User: A lone methionine sits among the isoleucines and valines of a site on ThiS, a thiamine biosynthesis protein from Thermoprotei. I have an 87-residue minibinder for that site.

Target: MVIVRIIDESIKEVNLECSNKSSVNLHKLIEILELNNDIEYMVISDGKVLDESEDICRYKKVIVTVLAEGG

Starting binder: ERFKADRPLTSAEKREVMKKLLKSMGPDTDVAVVARNGKLLVEIDSKNSETVITKTGDDEVVINAPDGTTFIFRLVDGRIAAEYEKN

Folding the sequences together gives this model.
Amino acid sequence: MVIVRIIDESIKEVNLECSNKSSVNLHKLIEILELNNDIEYMVISDGKVLDESEDICRYKKVIVTVLAEGG
Amino acid sequence: ERFKADRPLTSAEKREVMKKLLKSMGPDTDVAVVARNGKLLVEIDSKNSETVITKTGDDEVVINAPDGTTFIFRLVDGRIAAEYEKN
């Protein structure tokens, strides 16, 4: 289970259920959480920006924020 | 090292600035700066004892990082502009 804090037009936090048989990268996370596909997001954890292919389920907590919408 | 943009950042520029900020703040601090509702917001999650934001306003955030780098984030046309300089 991963705590996902999403910072876009609002701040919200969800618990992501993780399977040991599959990974959740950024693109999958956007799909699962029904985030806006027209926005570029980035994921931050452990003092770094995670690569888009990184399995988010490897972390206890991540921050998801807007990279490329005006703001 | 230094960077300055007096205009809204491109996505590539924002990614690189955020990478530099996180590197300067250290592995125990997650930080994001976002423009929302016409103002800058800072979200910090730090495992260490100190919050390192030294100045916050509606349209300007100044962060003095432990490695000696000063970051300044500003709103330009409702979007993020940024500069940093290591002293």

Expert: The structures, and whether binding rises or falls, are computed predictions that no experiment has checked.

User: The binder's S11, in helix 1, rests against target L67 and A68. What does S11F do?

Expert: Predicted affinity is lower. The ring lies against target E40 instead, and binder E43 loses its salt bridge to target R5, so the extra bulk may shift the binder.

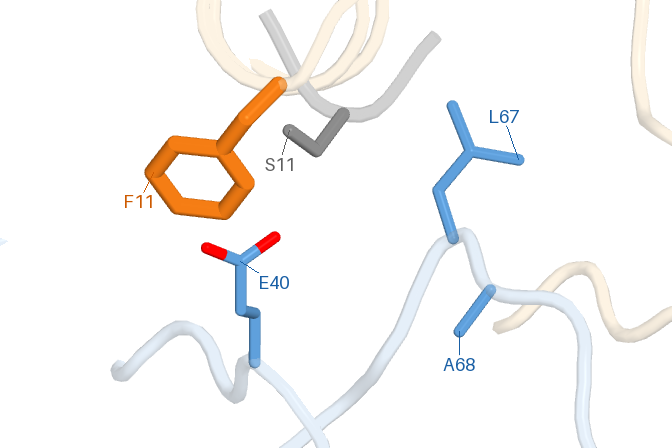
S11F near target E40, L67 and A68, with the old side chain gray, the new one orange and target residues blue. These views use one predicted model apiece and draw its polar contacts as dashes; some don't hold up in repeat predictions, and the text doesn't count them.

User: Binder L22 touches target I44, G47, K48 and V49, while binder D30 touches target I44 and S45 and hydrogen-bonds to the D46 and G47 backbone. What about L22I with D30N?

Expert: This variant has lower predicted affinity. N30 keeps the hydrogen bonds and adds target I63, but I22 loses target V49. Either the altered shape or the lost charge could be responsible.

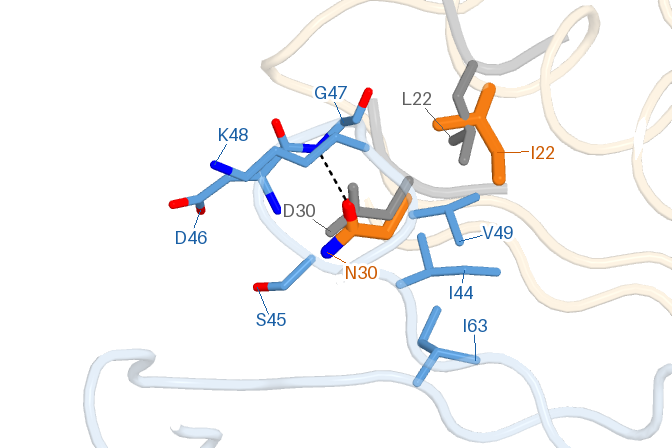
L22I and D30N near target I44, D46, G47, V49 and I63.

User: On strand 3, binder E43 pairs with target R5 and touches I7. And E43Y?

Expert: Predicted affinity is about the same, so the start remains the working design. Tyrosine hydrogen-bonds to target R5, keeps I7 and reaches I11, perhaps offsetting the lost salt bridge.

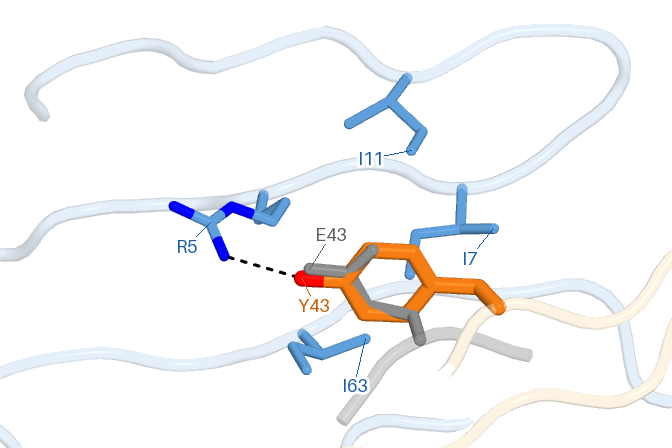
E43Y beside target R5, I7, I11 and I63.

User: What about K23Q, at a helix 1 lysine that only grazes target G47?

Expert: It leaves predicted affinity essentially unchanged and is not kept. Glutamine makes no lasting contact, consistent with a peripheral position.

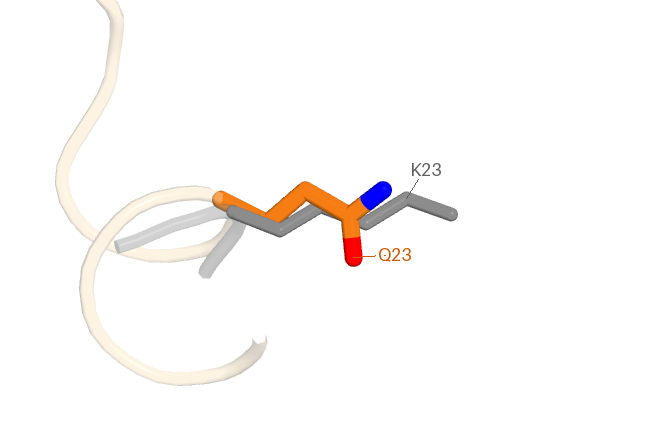
K23Q, with no target residue close enough to draw.

User: Binder R15, in helix 1, forms a salt bridge with target E52 and touches L67. Binder R79, on strand 7, has no stable contact. How do R15F and R79T fare?

Expert: Predicted affinity holds level, and neither is kept. F15 lies against target V49 and L67, so nonpolar contact may compensate for the salt bridge.

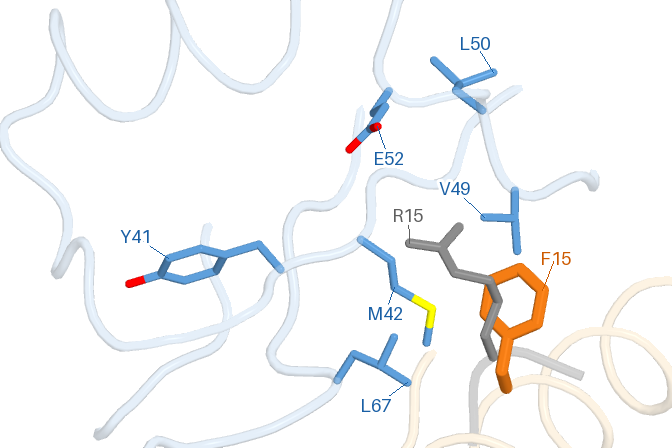
R15F near target M42, V49, E52 and L67.

User: Suppose L22D replaces the leucine lying on target I44 and G47 to V49, and P27N a loop proline that brushes target D46 and G47.

Expert: Predicted affinity is lower. N27 brushes the same residues, but D22 retains only target G47. A short, charged side chain probably suits the nonpolar I44 and V49 poorly.

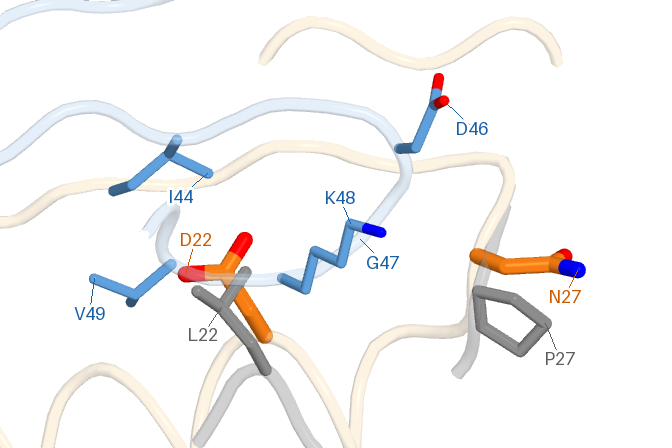
L22D and P27N near target I44, D46, G47 and V49.

User: The binder's loop residue R36 lies along target E9, S10 and I11, and its I80, on strand 7, has no regular partner. What of R36N with I80T?

Expert: Predicted affinity is higher, and this becomes the working design. N36 hydrogen-bonds to the backbone of target D8 and E9. T80 makes no steady contact, but its neighbor R79 now meets target E69. Either substitution could contribute.

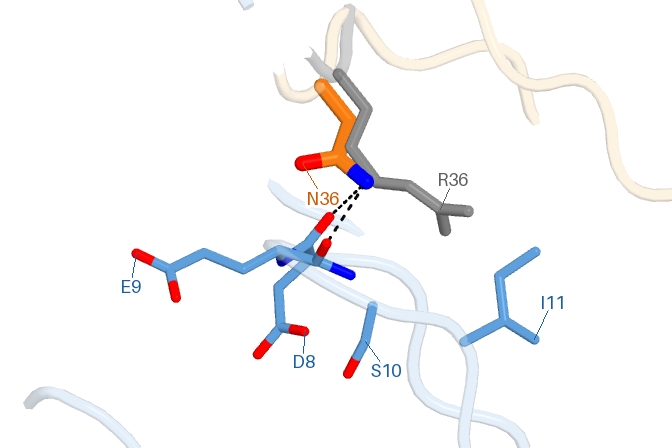
R36N beside target D8, E9, S10 and I11.

User: Binder R15 now touches target L67, while binder L9, in a loop, has no lasting target contact. What happens with L9A and R15Q?

Expert: The pair lowers predicted affinity. Q15 only skims target V49 and L67, which suggests poorer coverage of that patch, though L9A might also loosen the binder's fold.

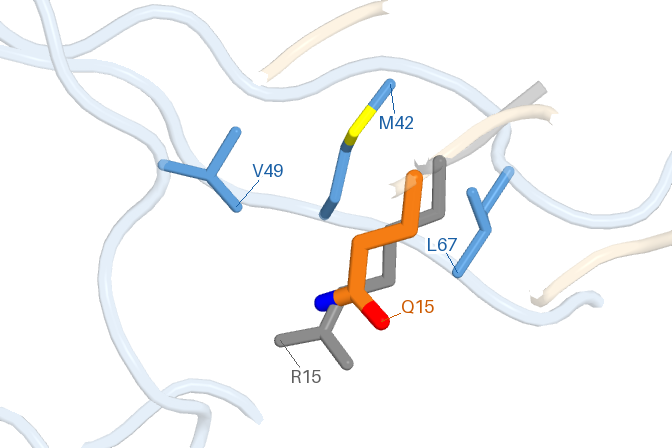
R15Q near target M42, V49 and L67.

User: Binder L41, on strand 3, contacts target I11, and binder P27 still brushes target D46 and G47. How about P27E with L41R?

Expert: Predicted affinity comes out lower. E27 has no steady contact, and R41 trades target I11 for a hydrogen bond to the D8 backbone. Binder K14 also loses its hydrogen bond to target V66, and binder D30 its packing against target I44 and S45, which may outweigh the gain.

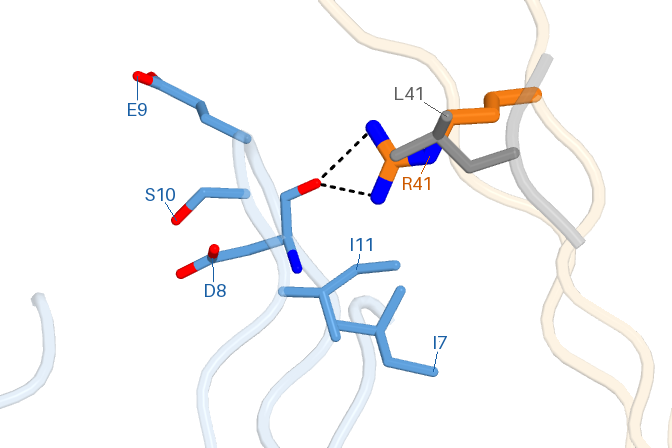
L41R near target I7, D8, E9 and I11.

User: And V31Y with L41D? The valine, on strand 2, grazes target I44, and the leucine rests on target I11.

Expert: Predicted affinity is far lower. The complex cannot be modelled reliably, so there are no contacts to explain it. Crowding by tyrosine, or an aspartate near the target's acidic D8 and E9, are possibilities.

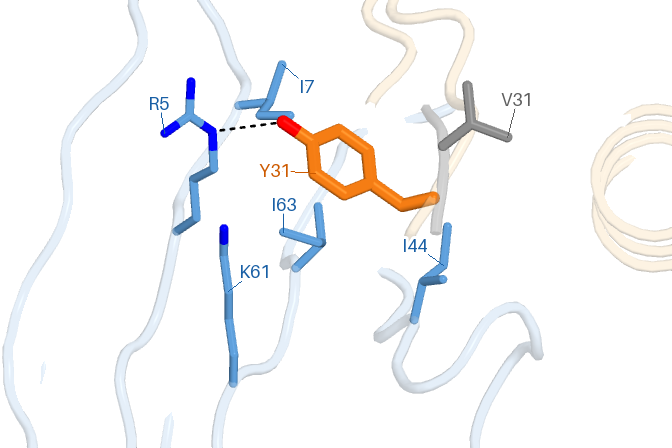
V31Y with target I7, I44, K61 and I63.

User: Binder N36 hydrogen-bonds to the backbone of target D8 and E9. What if N36R alone restores the arginine?

Expert: This variant's predicted affinity is much lower. Arginine touches both residues without those hydrogen bonds, suggesting that they matter in this setting. The working design keeps N36.

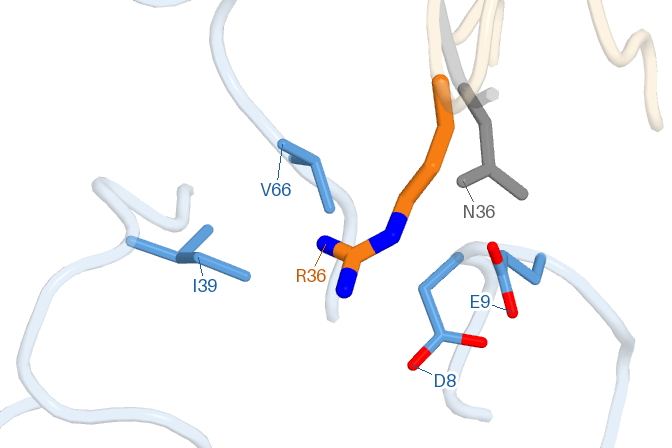
N36R near target D8, E9, I39 and V66, with the old binder laid onto the new pose.

User: Binder E60 sits in a loop with no stable target contact. What does E60P do?

Expert: It gives higher predicted affinity and joins the working design. P60 has no target partner either, so any effect is presumably indirect, perhaps through a stiffer loop. Elsewhere, binder P27 gains a backbone hydrogen bond with target G47, and binder L41 reaches target I7.

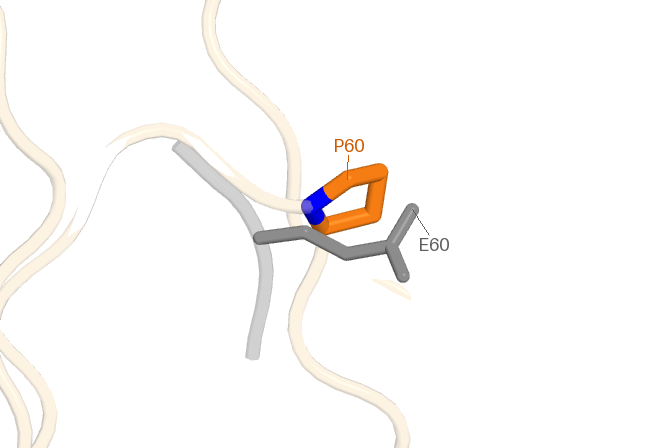
E60P, with no target residue near enough to show.

User: Given that backbone bond from P27, and binder K23 grazing the same target G47, what about K23R with P27L?

Expert: There is no appreciable change in predicted affinity, and neither is kept. Both contacts persist, plausibly because a backbone bond needs no particular side chain.

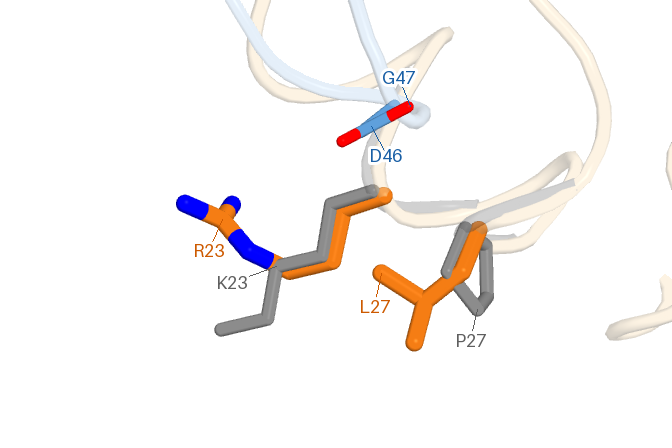
K23R and P27L near target D46 and G47.

User: Binder R15 now lies on target M42 and L67, and binder L22 on target I44, G47 and K48. How do R15K and L22F compare?

Expert: Predicted affinity is lower. F22 adds target V49, while K15 loses target M42, the site's methionine. That loss or an awkward fit of the ring could explain it.

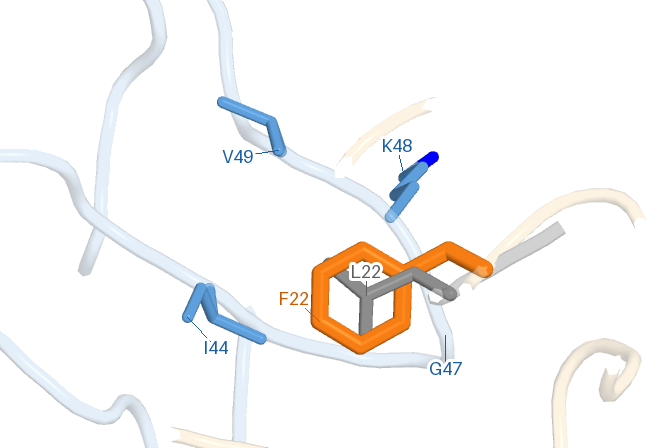
L22F beside target I44, G47, K48 and V49.

User: What about N36R and E43Y together? Binder N36 currently bonds to the backbone of target E9, and binder E43 pairs with target R5 and touches I7.

Expert: Together they give higher predicted affinity, and both enter the working design. R36 forms a salt bridge with target D8, and binder N37 hydrogen-bonds to target E9. Y43 hydrogen-bonds to target R5 and spreads over I7, I11 and I63. Separately, in earlier designs, the arginine was very unfavorable and the tyrosine neutral, so they may depend on each other or on substitutions such as E60P.

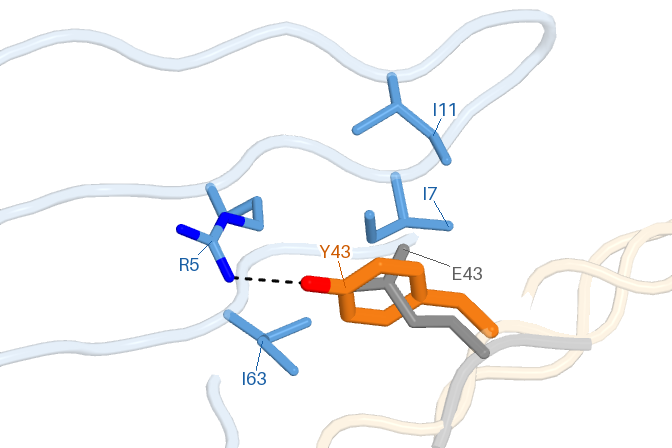
E43Y among target R5, I7, I11 and I63.

User: On strand 2, binder D30 holds the backbone of target D46 and G47, and binder V34 touches target D8 and V66. What of D30L with V34Y?

Expert: Predicted affinity is far lower. L30 touches only target I63, and although Y34 adds target E9, binder R36 loses its salt bridge to target D8. Leucine's side chain cannot hydrogen-bond, and the tyrosine may crowd the acidic loop, so either could be at fault.

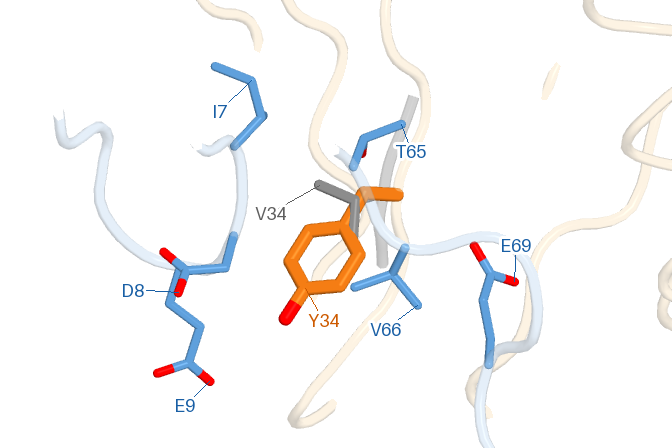
V34Y near target I7, D8, E9 and V66.

User: Binder R15 now only skims target M42, V49 and L67, and the binder's loop residue K39 brushes target E9. What do R15M and K39P do?

Expert: Predicted affinity is higher, and both are kept. M15 settles against target M42, V49 and L67, where a flexible nonpolar chain probably fits well. P39 has no steady contact, but nearby R36 gains a salt bridge to target E9, so a reshaped loop may share the credit.

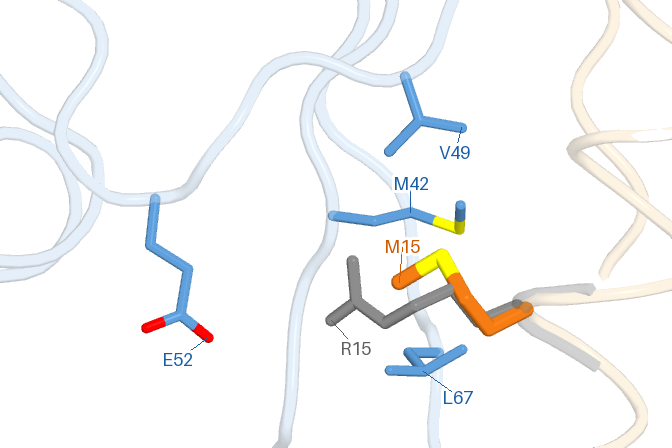
R15M beside target M42, V49, E52 and L67.

User: Which design is best overall?

Expert: That one, with far higher predicted affinity than the start. It carries R15M, K39P, E43Y, E60P and I80T, with position 36 back to arginine.

Its sequence: ERFKADRPLTSAEKMEVMKKLLKSMGPDTDVAVVARNGPLLVYIDSKNSETVITKTGDDPVVINAPDGTTFIFRLVDGRTAAEYEKN

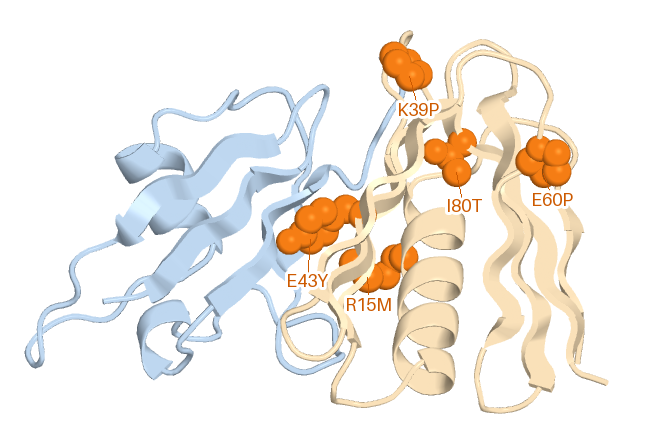
The final complex, with the target pale blue, the binder pale orange and side chains that differ from the start as orange spheres.

User: What does this target want from a binder?

Expert: The predictions favor nonpolar coverage from helix 1, with methionine at 15 against target M42, V49 and L67, and leucine at 22 against target I44. They favor polar partners for the target's loops: aspartate at 30 for the D46 and G47 backbone, and at 36 either asparagine for the D8 and E9 backbone or, in the later setting with tyrosine at 43, arginine for their charges. That tyrosine covers target R5 and nearby isoleucines. In the final model, binder K14, R79 and T80 also hold target E69.

The predictions disfavor phenylalanine at 11, and variants that replace L22 or D30, put a charge at 41, place glutamine or lysine at 15, or add tyrosine at 31 or 34. All but the first of these come from paired substitutions, so their individual costs remain uncertain.